# A nanobody against a Streptomyces carrier domain

A glutamate stands out on one helix of this target, a negative charge right beside a run of greasy side chains. The target is a carrier domain-containing protein from Streptomyces, possibly just one domain of it, and the binder is a 122-residue nanobody.

Target sequence: MEETWDPEFEETLRAFLPDMNPEDVLSPDTDLVLAGLNSIGTVELLLALENRYEVAVPDEFLESSMFGTPASLWKVFSGLRSSD

Starting nanobody: QVQLQESGGGLVQAGGSLRLSCAASGTFFKINLMGWYRQAPGKERELVASILGSDLTAYADSVKGRFTISRDNAKNTVYLQMNSLKPEDTAVYYCAVRVGLDDNPGRFYWYWGQGTQVTVSS

Folding the sequences together gives this model.
Amino acid sequence: MEETWDPEFEETLRAFLPDMNPEDVLSPDTDLVLAGLNSIGTVELLLALENRYEVAVPDEFLESSMFGTPASLWKVFSGLRSSD
Amino acid sequence: QVQLQESGGGLVQAGGSLRLSCAASGTFFKINLMGWYRQAPGKERELVASILGSDLTAYADSVKGRFTISRDNAKNTVYLQMNSLKPEDTAVYYCAVRVGLDDNPGRFYWYWGQGTQVTVSS
Repeated sequence: MEETWDPEFEETLRAFLPDMNPEDVLSPDTDLVLAGLNSIGTVELLLALENRYEVAVPDEFLESSMFGTPASLWKVFSGLRSSD
Repeated sequence: QVQLQESGGGLVQAGGSLRLSCAASGTFFKINLMGWYRQAPGKERELVASILGSDLTAYADSVKGRFTISRDNAKNTVYLQMNSLKPEDTAVYYCAVRVGLDDNPGRFYWYWGQGTQVTVSS
């Protein structure tokens, strides 16, 4: 299976990807910059996801590579939730 | 507690420059995000520029190349250098910081400045 994230993650992420069509598949290796994620969008996406999952991402995870693909981004948020 | 002191706004002609500053003081472990938001009349507040974590800078596309965010860690101060100003940059500009009050990595708090008016005349 190529995707492991929940529908709420994908819904939130797509709001920041204006160059994707609704019918395009969001795959784990989709290049988010090519899909339209800009530098302000990375900050606003982070804040939107933190709000949705009620977590705060620690500084040590805040690297540009985190925002490269859906997989790299989901890895951080799924890891912060894993102790449920 | 954290206090924010904003300065540098005002009236300027199109093509001119302004430099905003915002000094954070008080008791905190670290500042995780420093940035500037703006709100023009009848519009939603938007993030203009930020420094996230240690050095991740971000700019709204509308200001990229014209505005530069920077910080002086010794003074806990963030600056926004605004060059080549346009009438559409007219707004109230708000300094915003997100801080940790202890070394708990999962707990951050937001503090906001009172806002400073920037008016760019044509």

All structures and binding outcomes here are predictions from a modelled interface, with nothing measured. Numbering is sequential along each chain, so it won't match standard antibody schemes. Changes are always in the binder, and each trial builds on the best design so far and is compared with it.

## The helix face around target Val43 and Glu50

Trial 1 is S50W in CDR2, where the serine grazes target Val43. The model says the interface is about as strong as before, so the starting design stays. The tryptophan rests on Val43, but binder Leu52 loses target Leu46 as neighbouring contacts shift, which may cancel any benefit.

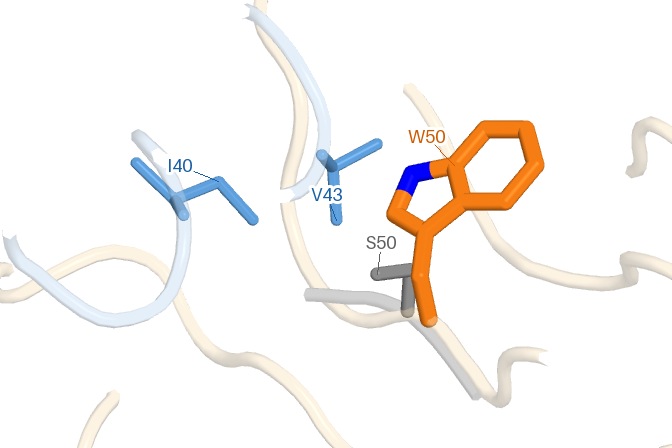
S50W near target Ile40 and Val43, with the old side chain gray, the new one orange and target residues blue. Each close-up shows one of several predicted models, with close polar atoms joined by dashes; the discussion ignores those that don't recur across predictions.

Trial 2 is N32R/S50I/R98M/F108T. Asn32 hydrogen-bonds to target Asp59, Ser50 grazes target Val43, Arg98 forms a salt bridge with target Glu50, and Phe108 lies on target Ala56. The predicted binding outcome is a loss. Arg32 takes over the salt bridge, Ile50 meets Val43 and Met98 meets target Leu47, but Thr108 finds no steady partner and binder Trp110 leaves that leucine. Lost aromatic packing may contribute, though no change is isolated.

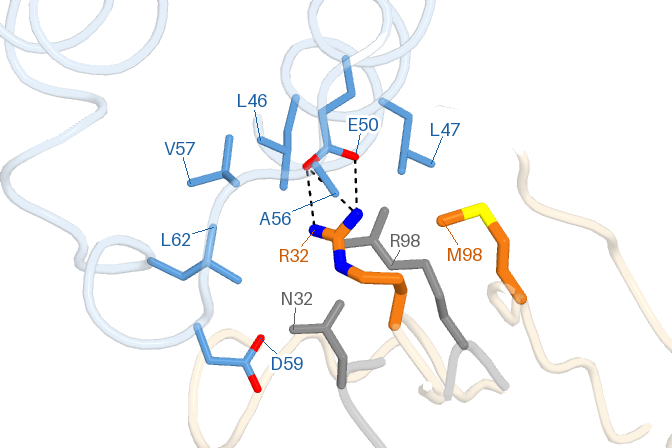
N32R and R98M, with target Leu47, Glu50, Asp59 and their neighbours.

Trial 3 is L52Y, replacing a CDR2 leucine that sits against target Leu46 and Leu62. L52Y on the target: a predicted improvement, and it is carried forward. Tyr52 keeps both leucines, adds target Leu47, and both touches and hydrogen-bonds to target Glu50. Tyrosine probably suits this boundary because its ring covers nonpolar surface while its hydroxyl reaches the acid. At target Asp59, binder Ser54 gains hydrogen bonds and binder Lys30 loses its salt bridge.

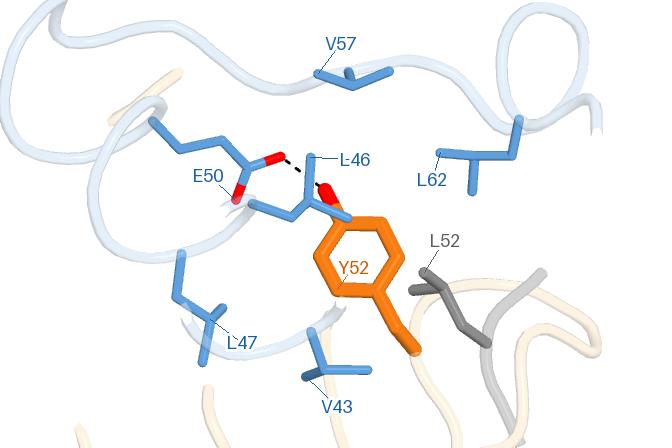
L52Y among target Leu46, Leu47, Glu50 and Leu62.

## CDR2 and the nonpolar patch

Trial 4 is D55V/Y109L, and neither old residue has a steady target contact. The model says the pair strengthens the interface, so both are kept. Val55 settles on target Leu62, while Leu109 makes no lasting contact. Binder Tyr52 and Arg98 also gain hydrogen bonds to the target backbone. Trading a negative charge for a nonpolar group makes sense beside a leucine on an acidic target, but neither change is tested alone.

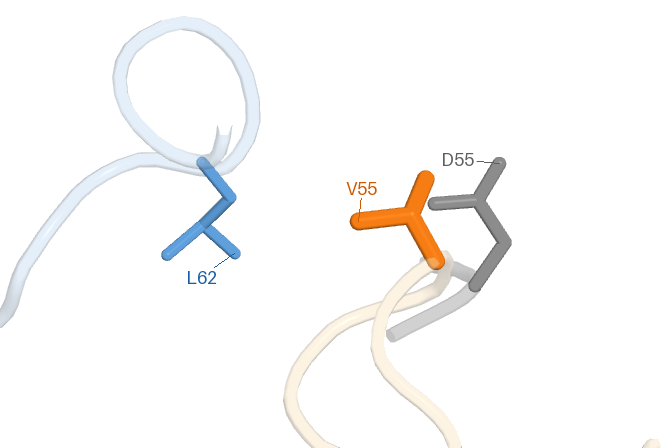
D55V beside target Leu62.

Trial 5 is L56H, at a leucine lying against target Val43 and Phe67. Predicted binding comes out as a loss, and the leucine stays. His56 only brushes target Thr42, Val43 and Leu62, and binder Val55 loses its hold on Leu62. A flat, polar ring probably fits this greasy spot less well.

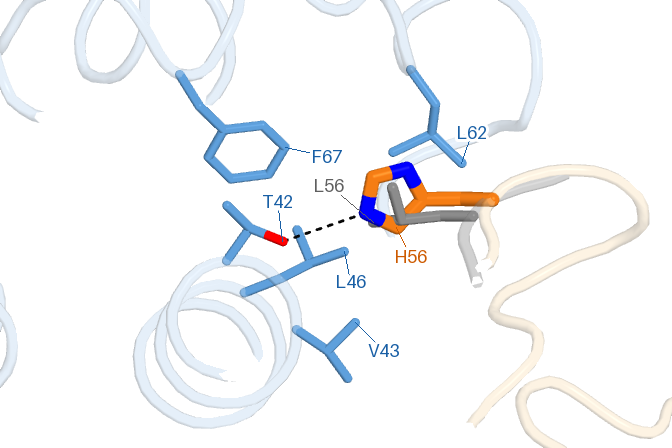
L56H with target Val43, Leu62, Phe67 and nearby residues.

Trial 6 is A58S, where the alanine nestles against target Ser39, Ile40 and Val43. The forecast for A58S is a probable impairment, so it is dropped. Serine touches the same residues, so the contacts don't explain the result. One possibility is the cost of burying a hydroxyl without a hydrogen-bond partner.

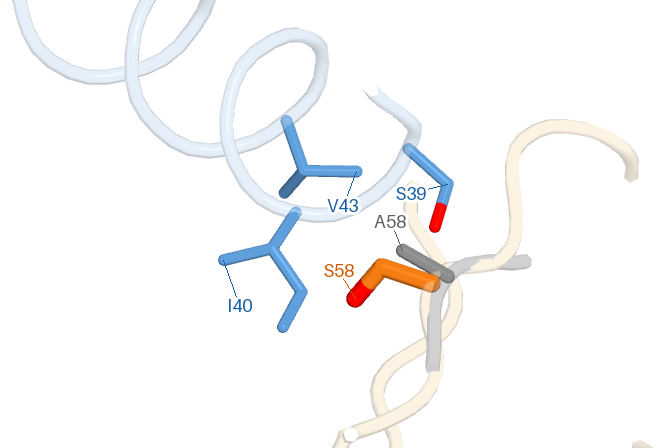
A58S against target Ser39, Ile40 and Val43.

Trial 7 is L33P/Y52R/L56V/F108Y. On the target, Leu33 touches Leu47, Tyr52 spans the leucines and bonds to Glu50 and the Val57 backbone, Leu56 meets Val43 and Phe67, and Phe108 covers Glu50, Val55 and Ala56. The model says the interface is much weaker, and the set is discarded. There is no reliable docked structure to inspect. Proline could distort the binder's backbone and arginine could suit the leucines poorly, but both are guesses.

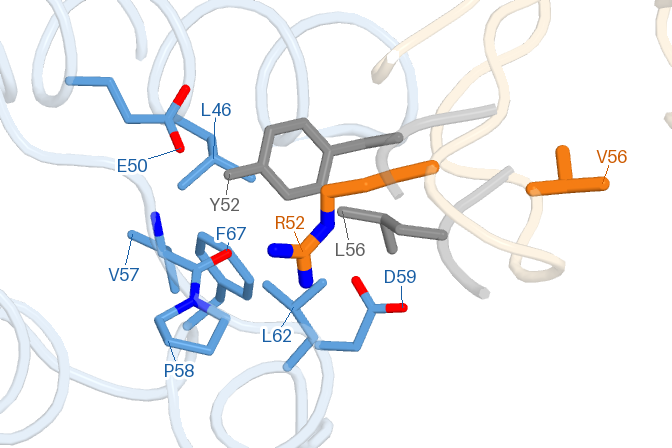
Y52R and L56V laid onto the earlier design's pose, near target Leu46, Glu50, Leu62 and Phe67.

## The polar contacts at target Asp59, Asn51 and Ser39

Trial 8 is G53S, at a glycine that just reaches target Asp59. The predicted outcome is a wash, and the change is not kept. Ser53 hydrogen-bonds to Asp59, but binder Ser54 gives up its own bonds to that residue and binder Tyr52 loses the target Val57 backbone. It looks like an even exchange.

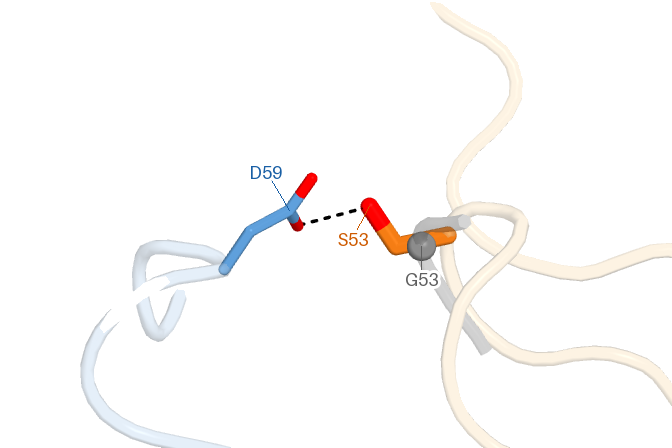
G53S next to target Asp59.

Trial 9 is R98Y in CDR3. By now the arginine lies on target Leu47, hydrogen-bonds to its backbone and to target Asn51, and pairs with target Glu50. R98Y on the target: a large predicted impairment, so Arg98 stays. Tyrosine retains only the packing on Leu47. The likely problem is that a neutral ring cannot replace a charged group that donates hydrogen bonds in several directions.

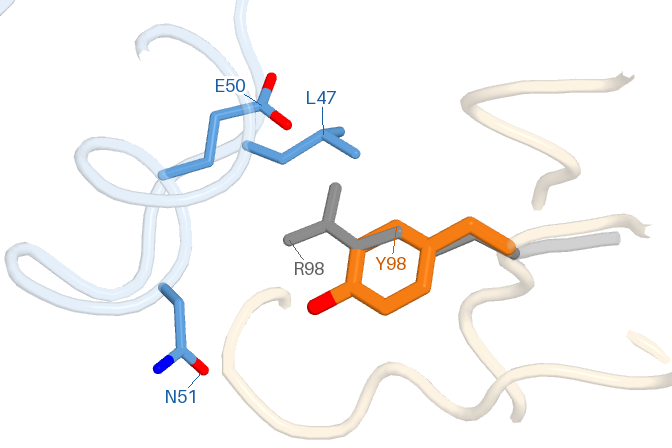
R98Y with target Leu47, Glu50 and Asn51.

Trial 10 is G53S/T57I/Y59Q/D102R. Gly53 grazes target Asp59, Thr57 grazes target Ser39, Tyr59 bonds to Ser39 through its backbone, and Asp102 has no steady partner. The model says this strengthens the interface, and all four are carried forward. Ser53 makes the same exchange as in trial 8, Ile57 lightly touches Ser39 and target Val43, and Gln59 keeps the backbone bond. Binder Lys30 regains its salt bridge to Asp59. Arg102 makes no steady contact, though the charge reversal could help near an acidic target. G53S alone was neutral, so the other changes probably matter, but the credit can't be divided.

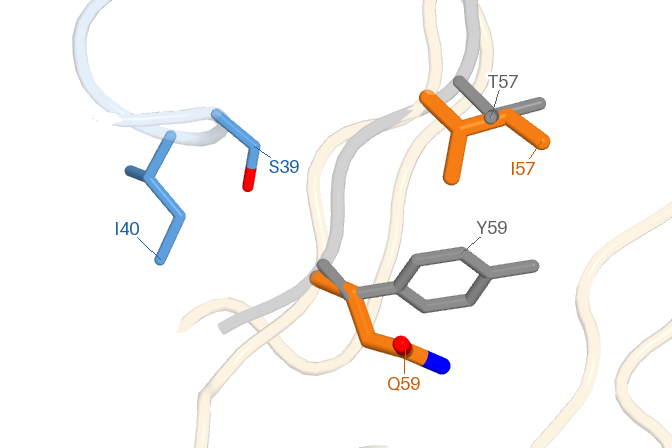
Y59Q and T57I near target Ser39 and Ile40.

## CDR3 and the target loop beyond Glu50

Trial 11 is L33D/S53D/G106S/F108L. On the target, Leu33 touches Leu47, Ser53 bonds to Asp59, Gly106 skims Glu50, Glu54 and Val55, and Phe108 rests on Glu50 and Ala56. The predicted outcome is a heavy loss, and nothing is kept. The model can't place this variant with confidence. The aspartates are plausible suspects, since one would face a leucine and the other a like charge.

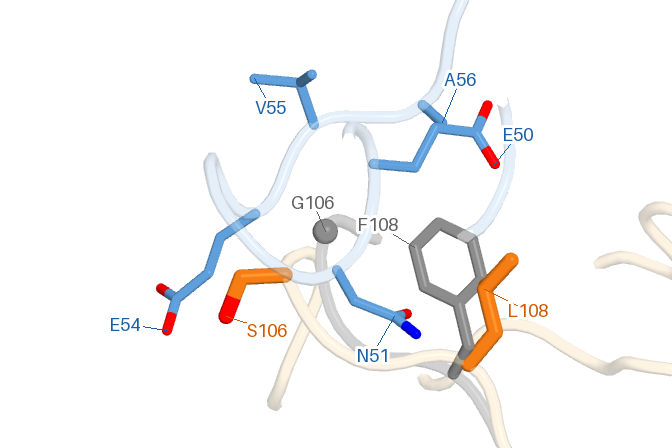
F108L and G106S laid onto the earlier design's pose, by target Glu50, Glu54, Val55 and Ala56.

Trial 12 is S53Y/L56H/R98Y/G106K. Ser53 bonds to target Asp59, Leu56 touches target Phe67, Arg98 holds target Leu47, Glu50 and Asn51, and Gly106 skims the target loop. The forecast is a severe impairment, and the set is dropped. No trustworthy pose emerges. L56H and R98Y each hurt alone, so this says little about the other two.

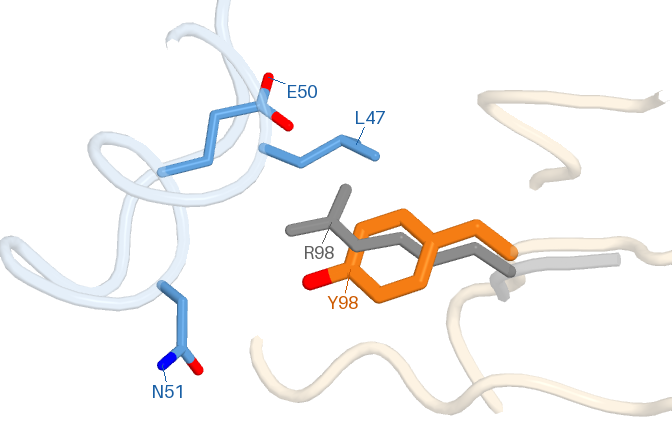
R98Y beside target Leu47, Glu50 and Asn51.

## The target's leucines and the acid beside them

Trial 13 is Y52I/I57T/Q59Y/W110F. Tyr52 spans the target's leucines and Glu50, Ile57 grazes target Ser39 and Val43, Gln59 bonds to Ser39, and Trp110 lies on target Leu47. The model says the interface weakens sharply, so the best design so far stands. Ile52 reaches only Val43, Phe110 hardly meets Leu47, and binder Arg98 loses its hydrogen bonds to Leu47 and target Asn51. Positions 57 and 59 revert with little change in contacts, which points tentatively to the smaller side chains at 52 and 110.

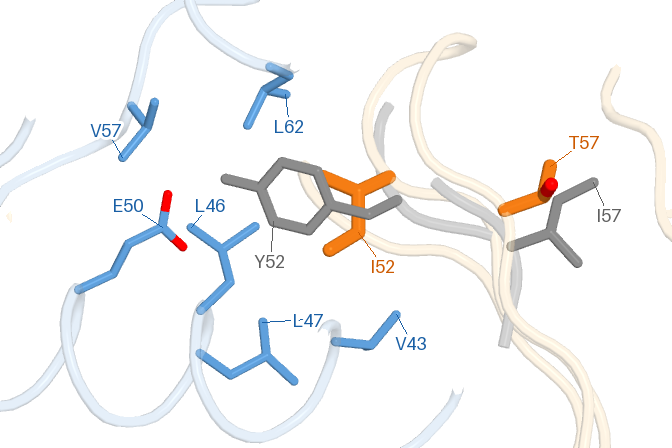
Y52I and I57T, with target Val43, Leu46, Leu47, Glu50 and Leu62.

Trial 14 is L56I/G106R. Leu56 touches target Phe67, and Gly106 skims target Glu50, Glu54 and Val55. Predicted binding takes a large loss, and neither is kept. Ile56 still meets Phe67 and Arg106 forms a salt bridge with the target's terminal Asp84, while binder Arg98 loses its bond to the target Leu47 backbone. A side chain at 106 may disturb CDR3, or isoleucine's branching may fit poorly. Either way, a new salt bridge is no guarantee of a better prediction.

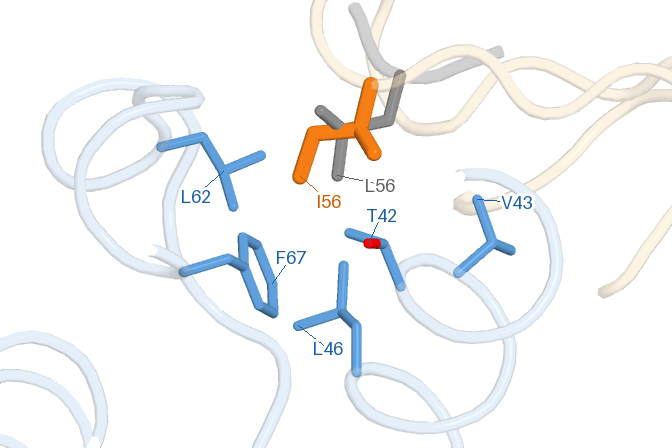
L56I near target Val43, Leu46, Leu62 and Phe67.

Trial 15 is Y52F/G106L, changing the tyrosine bonded to target Glu50 and the glycine by the target loop. Y52F/G106L on the target: a large predicted impairment, so both are dropped. Phe52 keeps the leucines but loses Glu50, and Leu106 lands on target Val55. Binder Leu56 leaves target Phe67, and Arg98 loses its bonds to target Leu47 and Asn51. The missing hydroxyl and added bulk could both contribute.

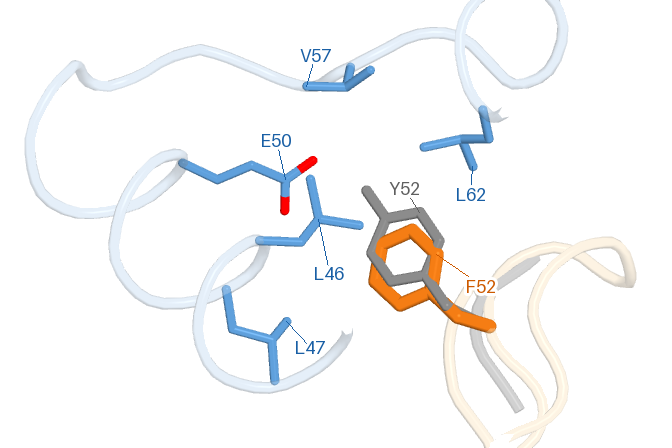
Y52F with target Leu46, Leu47, Glu50 and Leu62.

Trial 16 is N32Y/Y52H/L56A/G106R. Asn32 now hydrogen-bonds to target Glu50, as does Tyr52 from its seat on the leucines. Leu56 touches target Phe67, and Gly106 skims the target loop. The model says the interface is far weaker, and the set is discarded. Without a dependable pose, I can only suggest that shrinking 52 and 56 removes too much nonpolar contact.

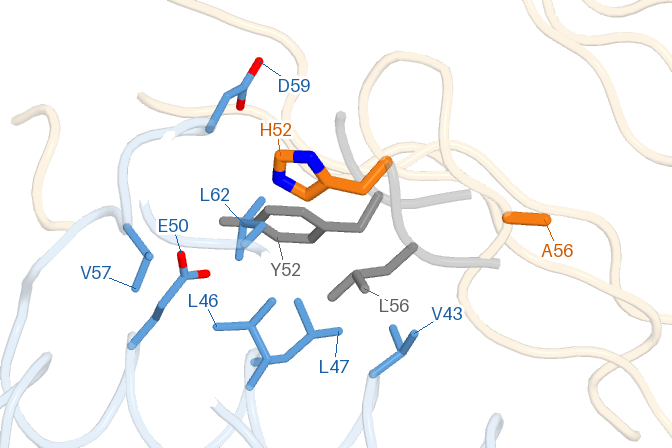
Y52H and L56A laid onto the earlier design's pose, near target Val43, Leu46, Glu50 and Leu62.

Trial 17 is V55M/R98F. Val55 sits on target Leu62, and Arg98 holds target Leu47, Glu50 and Asn51. The predicted outcome is a steep loss, and neither is kept. Met55 preserves the Leu62 contact, Phe98 retains only the packing on Leu47, and binder Gln59 loses its bond to target Ser39. The resemblance to R98Y makes the lost arginine the likelier cause.

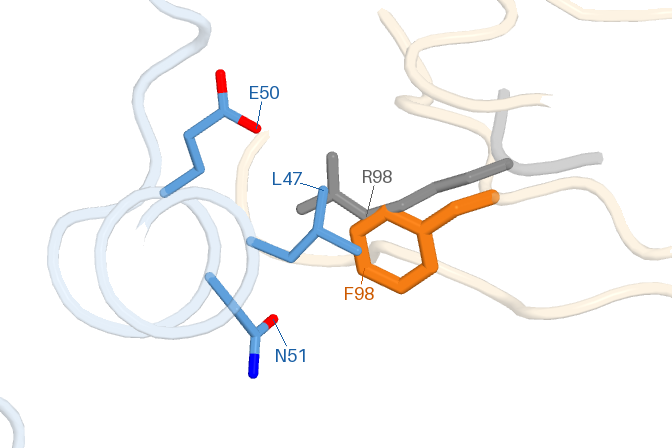
R98F with target Leu47, Glu50 and Asn51.

## What this target wants

The best design overall comes from trial 10 and carries L52Y/G53S/D55V/T57I/Y59Q/D102R/Y109L. It is predicted to bind far better than the start, with moderate confidence in the modelled interface.

Final nanobody: QVQLQESGGGLVQAGGSLRLSCAASGTFFKINLMGWYRQAPGKERELVASIYSSVLIAQADSVKGRFTISRDNAKNTVYLQMNSLKPEDTAVYYCAVRVGLRDNPGRFLWYWGQGTQVTVSS

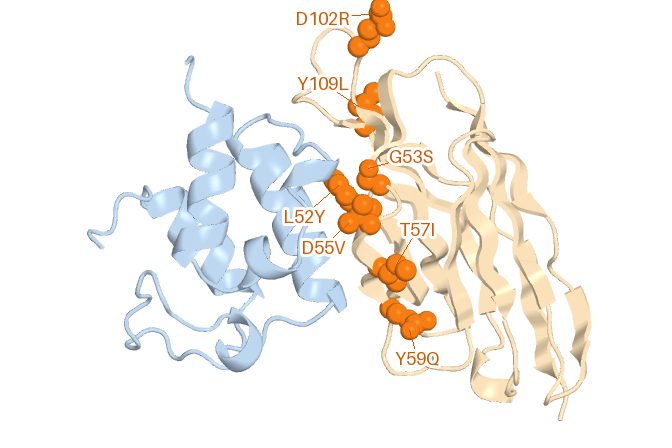
The final complex, with the target pale blue, the binder pale orange and the side chains that differ from the start as orange spheres.

The predictions favor nonpolar cover for the target's helix, with polar partners around Glu50. The clearest cases are binder Tyr52, with its ring on the leucines and its hydroxyl at the acid, and binder Arg98, which pairs with that acid and bonds to target Asn51 and the Leu47 backbone.

Around them, the model prefers binder Leu56 by target Phe67 and a small, nonpolar Ala58 against target Ile40 and Val43. With less direct evidence, it supports binder Val55 on target Leu62, Leu33 and Trp110 on target Leu47, and Phe108 on target Ala56. Binder Lys30 and Ser53 serve target Asp59, while position 59 reaches target Ser39 through its backbone with either side chain tried.

The predictions argue against aromatics at binder position 98 and polar groups at 56 or 58. They also suggest caution with added acids and with replacing Tyr52 or Gly106, although those changes lose only in combination with others.